# Side-chain requirements of a minibinder against an 8-oxo-dGTP diphosphatase

The target was an 8-oxo-dGTP diphosphatase sequence from an Omnitrophica bacterium: MKSATAGVIWDQDQVLIAKRRKDEYWEFPGGKIEPGESAQECLIREIREELSISIRIEEYLARIQGRFRGRDMDLHAFHAVWVAGDLDLSVHTEVRRIDPLELPQYRFIHEDREIVKIIKP

The starting design was a helical minibinder of 64 residues: MLIEALRKLRSAVQIFAVDAELYRDAVEEGKASDGQLKQLKEDLETIEERIKEAKEEIERVKSQ

Structure prediction before any mutation:
Amino acid sequence: MKSATAGVIWDQDQVLIAKRRKDEYWEFPGGKIEPGESAQECLIREIREELSISIRIEEYLARIQGRFRGRDMDLHAFHAVWVAGDLDLSVHTEVRRIDPLELPQYRFIHEDREIVKIIKP
Amino acid sequence: MLIEALRKLRSAVQIFAVDAELYRDAVEEGKASDGQLKQLKEDLETIEERIKEAKEEIERVKSQ
Repeated sequence: MKSATAGVIWDQDQVLIAKRRKDEYWEFPGGKIEPGESAQECLIREIREELSISIRIEEYLARIQGRFRGRDMDLHAFHAVWVAGDLDLSVHTEVRRIDPLELPQYRFIHEDREIVKIIKP
Repeated sequence: MLIEALRKLRSAVQIFAVDAELYRDAVEEGKASDGQLKQLKEDLETIEERIKEAKEEIERVKSQ
């Protein structure tokens, strides 16, 4: 079983969501855990690579099993806060900072809809 | 305060559990790293801190 991370990243009272290039669905950014790294190391690395920002992980949110990018995976979701850097996107077409009340207006990939249910107000 | 302390403890335990599974899998693949052991130790230290905090909050509630 492969494992991946997703970050629910807060900038004050707004949450970051990212639009995928290939299918234009929205997601909470993250990626696959590489051999020899912890889940927290993975999320910090992925966010720096994809968004050019630094985060601090605050809490574990959930373990979601499903298909992630066409493969069976465990998805580990975390609460995090944006601590430094300016957005510079390498893989997504768009990132938005939104009020969590707006989350139902966005079309998320299937697995991340479970994250939306957990964090909705 | 107690509910928040319990939530933080649960989160620390969950992080450790994930890292322990990742370590087991890495051992089975011959790819375990010293960094993973360092992280497991740090996860355990965080758990110890959260346990202490939770016990303090339980005592605070009991003394009210």

The site on the target comprised a loop running from Ile33 to Ser38, the helix beginning at Ala39 and Gln40, and a neighbouring strand surface bearing Glu59, Tyr60 and His76. The binder's first helix lay across all three elements, while its connecting loop and second helix met the target loop.

All structures and binding effects described here were computed rather than measured. Each variant carried one or more replacements in the binder, and was built from and compared with the best design so far, termed the incumbent.

## The first helix and the connecting loop

The first variant, I15L+K31W, altered binder Ile15, which rested against target Gln40 and Tyr60, and binder Lys31, which lay on target Pro35. According to the structural model, the pair decreased binding. The variant could not be placed reliably on the target. An indole may have been too bulky beside the proline, but its effect could not be separated from that of the leucine.

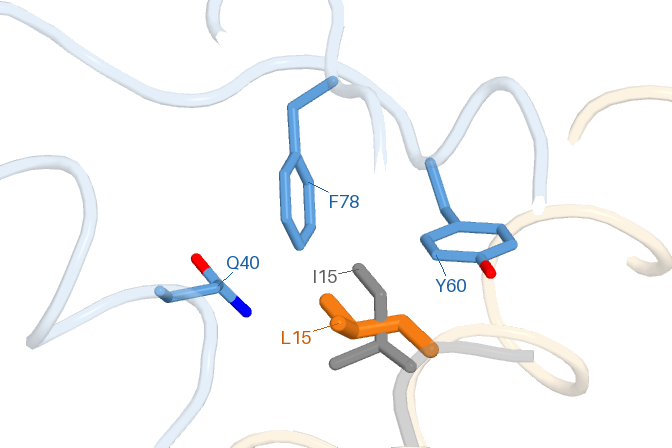
I15L beside target Gln40, Tyr60 and Phe78, with the old side chain in gray, the new one in orange and target residues in blue. Only one of the repeated predictions is pictured each time, with dashes for its possible hydrogen bonds; some don't hold up in repeat predictions, and the text doesn't count them.

V18W+Q36L replaced a valine that contacted target Tyr60 and His76 and a glutamine that contacted target Gly36. Modelling suggested that the binder lost affinity. No dependable binding mode emerged, so crowding by the tryptophan and the loss of a polar group beside the target loop both remained possible causes.

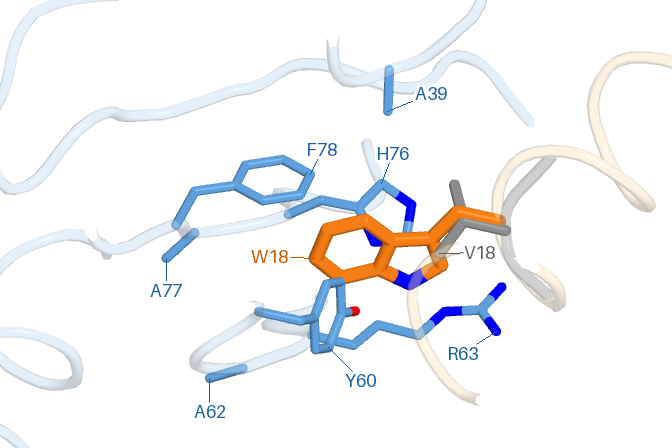
V18W, overlaid on the earlier design's pose, among target Ala39, Tyr60, His76 and Phe78.

In D19N+A26S+K31V, the original aspartate had hydrogen-bonded to the backbone of target Ala39, the alanine had made no persistent contact, and the lysine had touched target Pro35. Relative to the incumbent, this variant was predicted to bind better, and all three replacements were carried forward. Binder Asn19 kept the backbone bond and added one to target Gln40. The serine grazed target Gly36 and the valine preserved the proline contact, although binder Ile15 lost its packing on target Gln40. The added hydrogen bond was a plausible contributor, but this comparison alone could not apportion the gain.

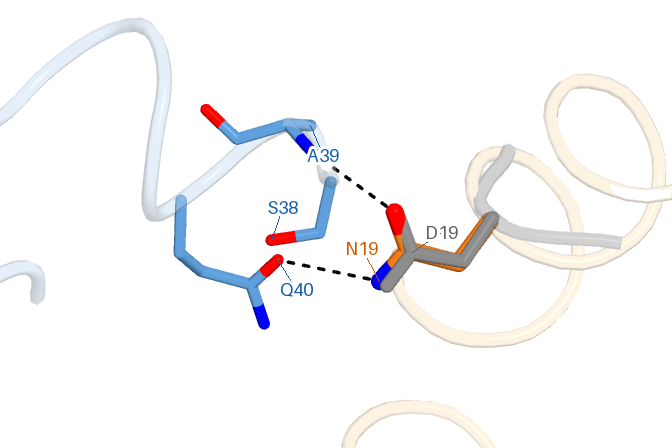
D19N beside target Ser38, Ala39 and Gln40.

E21D shortened a glutamate that formed a salt bridge with target Arg63 while lying close to the like charge of target Asp74. Carrying it, the binder was essentially unchanged in predicted binding, and the incumbent was retained. Binder Asp21 had no lasting contact with the target. An attraction and a repulsion may have been removed together, or the salt bridge may have been worth little.

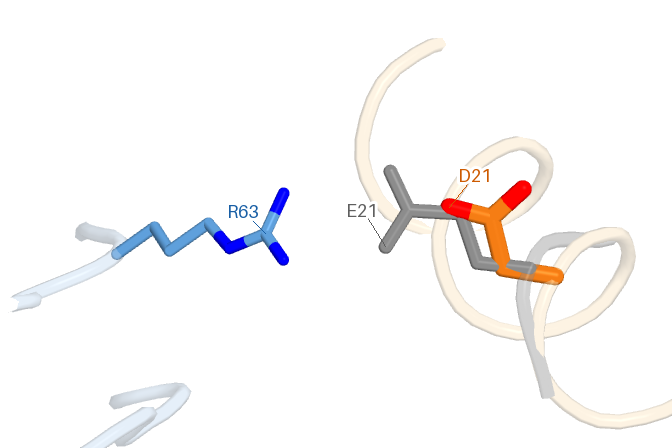
E21D with target Arg63.

## Around the start of the target helix

R7K+L22F+Q39L changed three binder contacts: the salt bridge from Arg7 to target Glu59, the packing of Leu22 on target Ile33, Ser38 and Ala39, and that of Gln39 on target Ser38 and Gln40. The computed outcome was a strongly destabilized complex, with no trustworthy pose. The rigid phenyl ring might not have fitted where leucine had, although either of the other replacements could have been responsible.

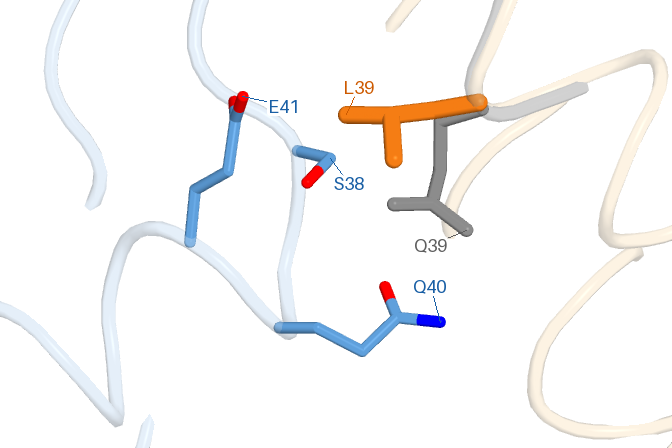
Q39L, overlaid on the earlier design's pose, beside target Ser38, Gln40 and Glu41.

N19D restored the original aspartate in place of the asparagine that bonded to target Gln40 and the backbone of target Ala39. The predicted verdict was a loss, which isolated a benefit of the asparagine. The contacts did not explain it, since aspartate made both hydrogen bonds and binder Ile15 regained its packing on target Gln40. One possibility was that a neutral amide cost less to bury than a carboxylate, particularly against a segment containing target Glu37 and Glu41.

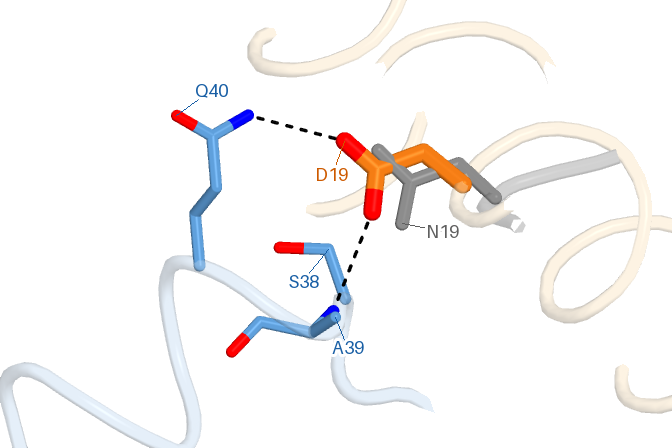
N19D with target Ser38, Ala39 and Gln40.

N19I exchanged the same hydrogen-bonding amide for a branched hydrocarbon. According to the structural model, this greatly decreased binding, and the binder's position became uncertain. Isoleucine cannot form side-chain hydrogen bonds, so it probably left polar groups at the start of the target helix without a partner.

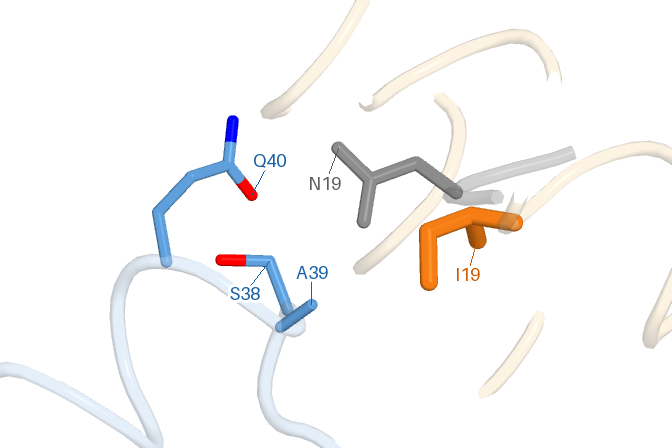
N19I facing target Ser38, Ala39 and Gln40.

R7Y+V31Y+Q39H put aromatic rings in place of the arginine paired with target Glu59, the valine on target Pro35 and the glutamine against target Ser38 and Gln40. Modelling suggested a large loss of affinity. No reliable complex was obtained, and although the rings may have been hard to accommodate, none could be blamed individually.

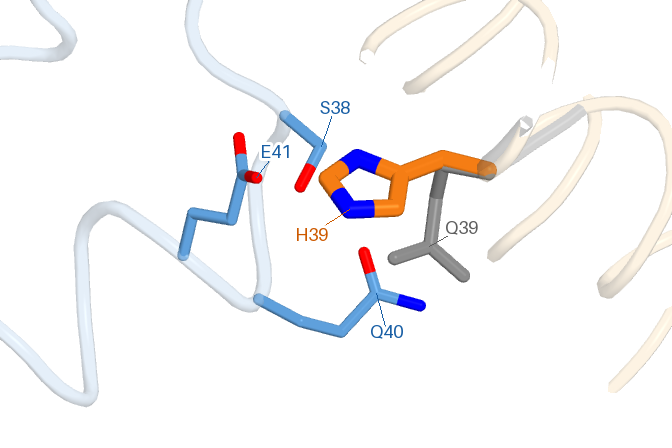
Q39H, overlaid on the earlier design's pose, near target Ser38, Gln40 and Glu41.

N19M introduced a longer, flexible side chain where asparagine had bonded to target Ala39 and Gln40. Relative to the incumbent, it was expected to bind far worse. Its contacts could not be assigned with confidence, but the parallel with isoleucine suggested that flexibility did not compensate for the missing amide.

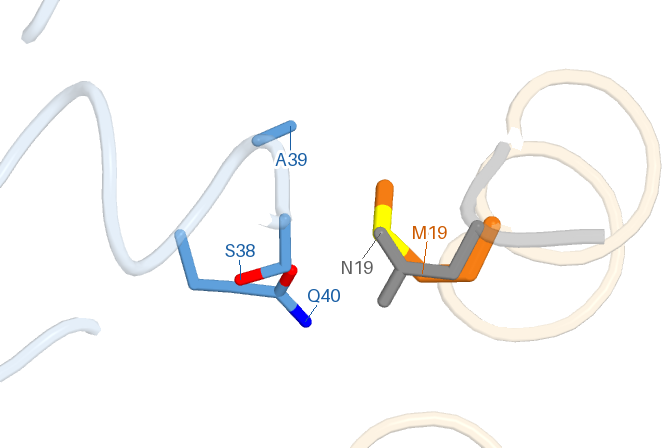
N19M next to target Ser38, Ala39 and Gln40.

E21H+L22N+Q39E replaced the glutamate paired with target Arg63, the leucine covering target Ile33, Ser38 and Ala39, and the glutamine on target Ser38 and Gln40. Carrying these, the binder was impaired in predicted binding. The histidine only brushed target Met1, and the asparagine made glancing contact with target Ser3 and Ile33. The new glutamate still lay on target Ser38 but approached the like charge of target Glu41. Lost hydrophobic packing and added repulsion probably outweighed the contacts gained by binder Ile15 with target Phe78 and by binder Asn19 with target Ser38.

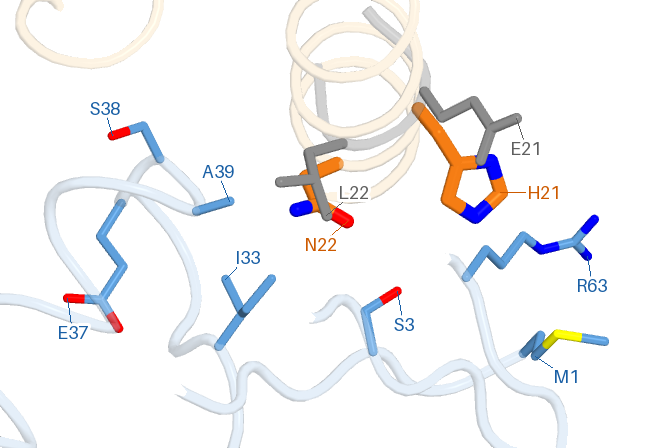
L22N and E21H with target Met1, Ser3, Ile33, Ser38, Ala39 and Arg63.

N19S offered a small hydroxyl in place of the amide that engaged target Ala39 and Gln40. The modelled outcome was a severe destabilization of the complex, leaving no well-defined pose. Polarity alone therefore appeared insufficient. Serine was probably too short to reach both partners, whereas aspartate, which shares the shape of asparagine, had incurred a smaller penalty.

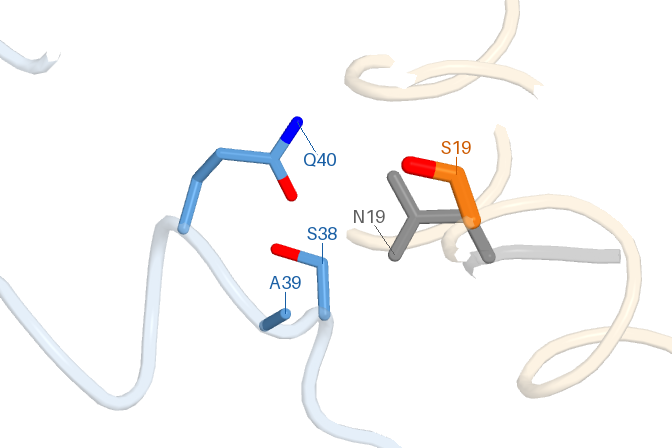
N19S alongside target Ser38, Ala39 and Gln40.

D43N removed the charge from a second-helix aspartate that was only in marginal contact with target Gln40. The computed verdict was neutral, and the aspartate was kept. The asparagine touched the same residue just as lightly, suggesting that charge mattered little at this peripheral position.

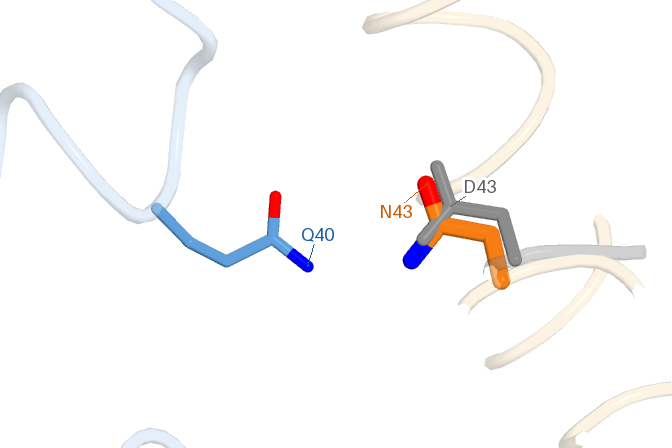
D43N with target Gln40.

## The central packing surface

V18L lengthened the valine that lay against target Tyr60 and His76. According to the structural model, this increased binding, and the variant became the incumbent. Binder Leu18 contacted target Ala39 and His76, giving up the tyrosine, while binder Ser26 gained a hydrogen bond to the backbone of target Gly36. The extra reach probably let leucine fill the space between the target's helix and strands, and may have settled the binder against the loop.

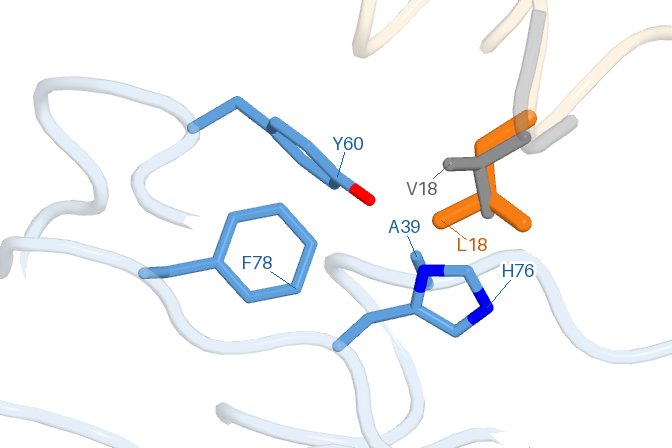
V18L among target Ala39, Tyr60, His76 and Phe78.

S11Q+L18Y replaced that leucine, seated on target Ala39 and His76, together with a serine that touched target Glu59 and bonded to the backbone of target Tyr60. Modelling suggested that the binder lost much of its affinity, and no credible docking arrangement remained. Together with the earlier tryptophan variant, this hinted that aromatic rings were too large for binder position 18, although neither was tested alone.

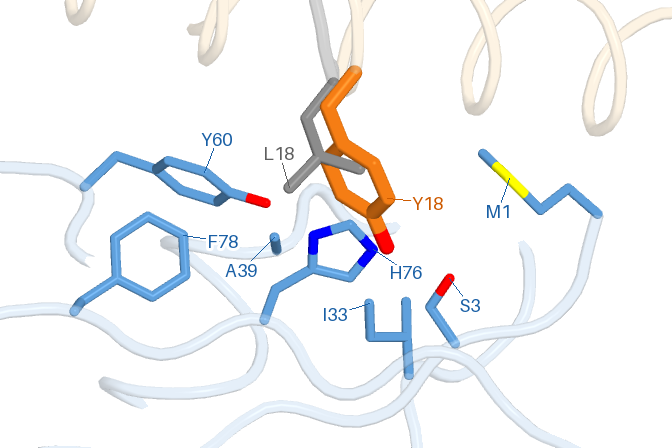
L18Y with target Ile33, Ala39, Tyr60, His76 and Phe78.

S11G+L18R+L22V changed the same serine and leucine, along with the leucine on target Ile33, Ser38 and Ala39. Relative to the incumbent, the variant was predicted to bind far worse. Its interface was unresolved, but there were several plausible costs: glycine weakens helices, arginine would bring charge into a packed position, and valine has less reach than leucine.

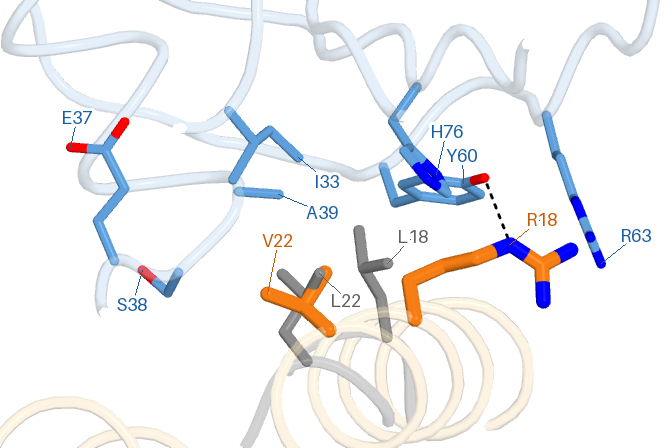
L18R and L22V with target Ile33, Ser38, Ala39, Tyr60 and His76.

L22P+V31Q+Q39I again replaced the leucine covering target Ile33, with the valine on target Pro35 and the glutamine on target Ser38 and Gln40. The predicted outcome was a much less stable complex, whose geometry could not be established. Proline lacks the backbone hydrogen used in helical bonding and may have distorted the first helix, though its effect was not isolated.

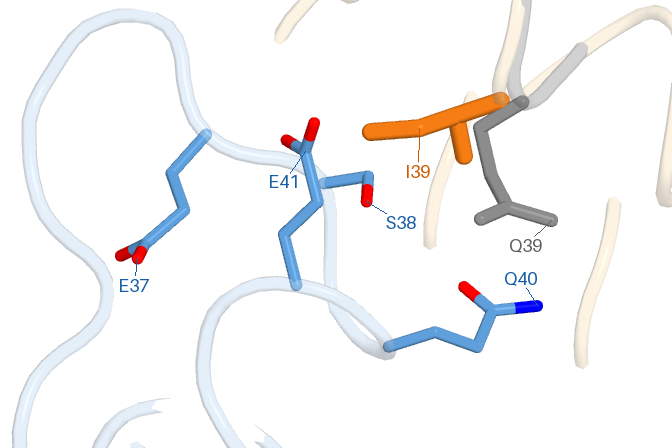
Q39I, overlaid on the earlier design's pose, beside target Glu37, Ser38, Gln40 and Glu41.

## The strand and loop flanks

Q14W+Q36H+D43A replaced a glutamine on target Tyr60, another on target Gly36 and Glu37, and the aspartate that, in this incumbent, hydrogen-bonded to target Gln40. Carrying these, the binder was greatly impaired in modelled binding. The tryptophan stayed on the tyrosine, and the histidine kept both loop contacts while adding hydrogen bonds to their backbone. However, the alanine made no stable contact, and binder Ser26 lost its bond to target Gly36. These losses may have contributed, but the contacts did not readily explain so large an effect.

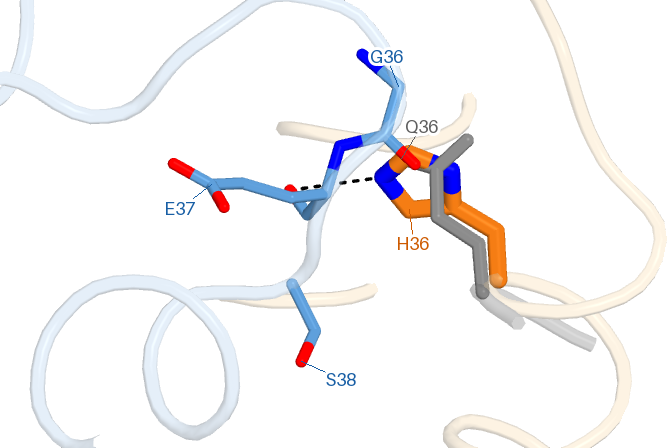
Q36H against target Gly36, Glu37 and Ser38.

S11R+I15L replaced the serine that touched target Glu59 and bonded to the backbone of target Tyr60, and the isoleucine that now lay on target Tyr60 and Phe78. The predicted verdict was a gain, and both replacements entered the incumbent. Binder Arg11 extended along target Glu59, Tyr60 and Leu61, forming a salt bridge with the glutamate and a hydrogen bond to the leucine backbone, while binder Arg7 lost its own bridge to that glutamate. Binder Leu15 kept both aromatic contacts and added target Gln40, and binder Asn19 gained packing on target Ser38. Arginine plausibly suited this strand by combining a long aliphatic stem with a complementary charge. I15L had earlier accompanied a loss, but with a different partner and background, so its share remained unknown.

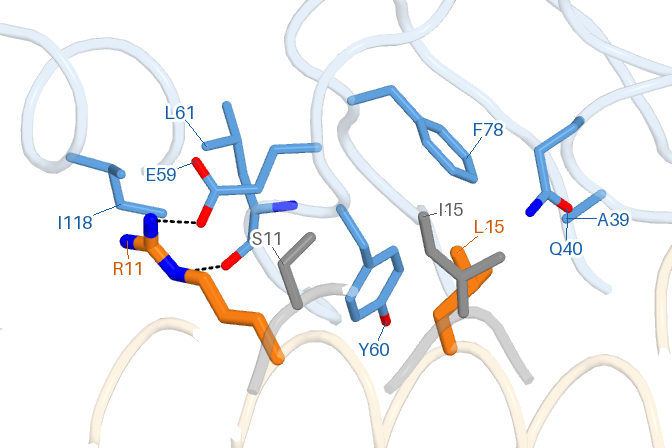
S11R and I15L with target Gln40, Glu59, Tyr60, Leu61 and Phe78.

L22V+S33G shortened the leucine on target Ile33, Ser38 and Ala39 and replaced a serine that bonded to the backbone of target Gly36. According to the structural model, the pair decreased binding. The valine reached only target Ile33, and the glycine scarcely met target Gly36. New contacts appeared elsewhere: binder Leu18 with target Ile33, binder Glu29 with target Pro35, and a hydrogen bond from binder Gln36 to the backbone of target Glu37. These apparently did not make up for the packing and hydrogen bond surrendered.

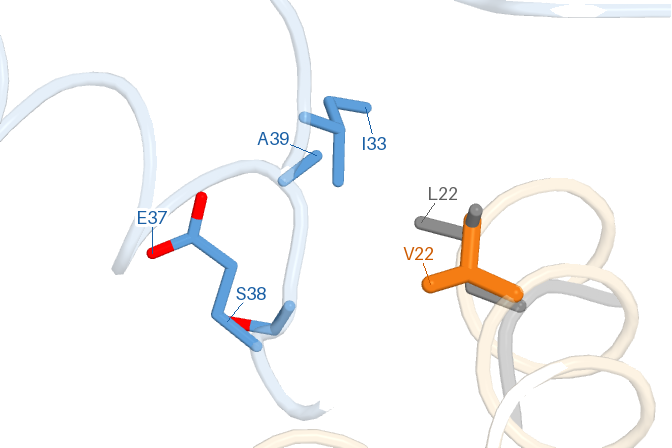
L22V beside target Ile33, Glu37, Ser38 and Ala39.

## The interface as a whole

The best design combined S11R+I15L+V18L+D19N+A26S+K31V. It had a confidently modelled interface and was predicted to bind far better than the starting design.

Its sequence was: MLIEALRKLRRAVQLFALNAELYRDSVEEGVASDGQLKQLKEDLETIEERIKEAKEEIERVKSQ

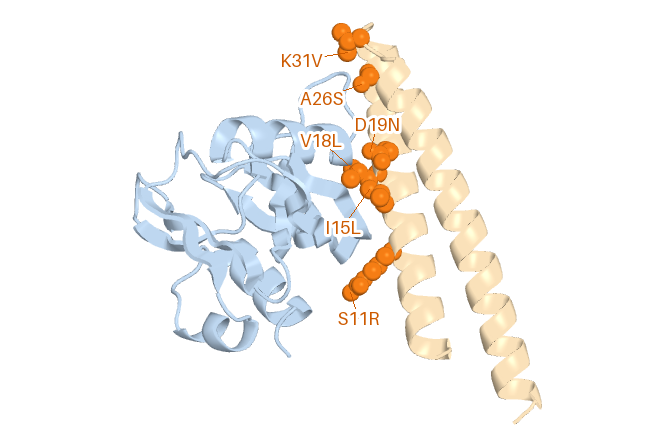
The final complex, with the target in pale blue, the binder in pale orange and side chains that differ from the start as orange spheres.

The predictions favoured an aliphatic core on the binder's first helix, with leucines at positions 15, 18 and 22 covering the surface from target Tyr60 and Phe78 to target Ala39 and Ile33. Beside it they favoured asparagine at binder position 19, bonded to the start of the target helix. Single replacements directly supported binder Leu18 and Asn19, whereas the other preferences rested on combined changes. On the flanks, the preferred design placed binder Arg11 along the strand bearing target Glu59, binder Val31 on target Pro35, and binder Ser26 and Ser33 against the backbone of target Gly36, while retaining glutamines at binder positions 14, 36 and 39.

Conservative changes at binder positions 21 and 43 made little predicted difference. The predictions disfavoured hydrophobic, shorter or acidic side chains at binder position 19 and, less certainly, aromatic or charged residues at position 18 and departures from leucine at position 22 or glutamine at position 39. Overall, they favoured medium-sized hydrophobic side chains in the centre, bordered by polar groups of the appropriate length to meet the target's exposed backbone.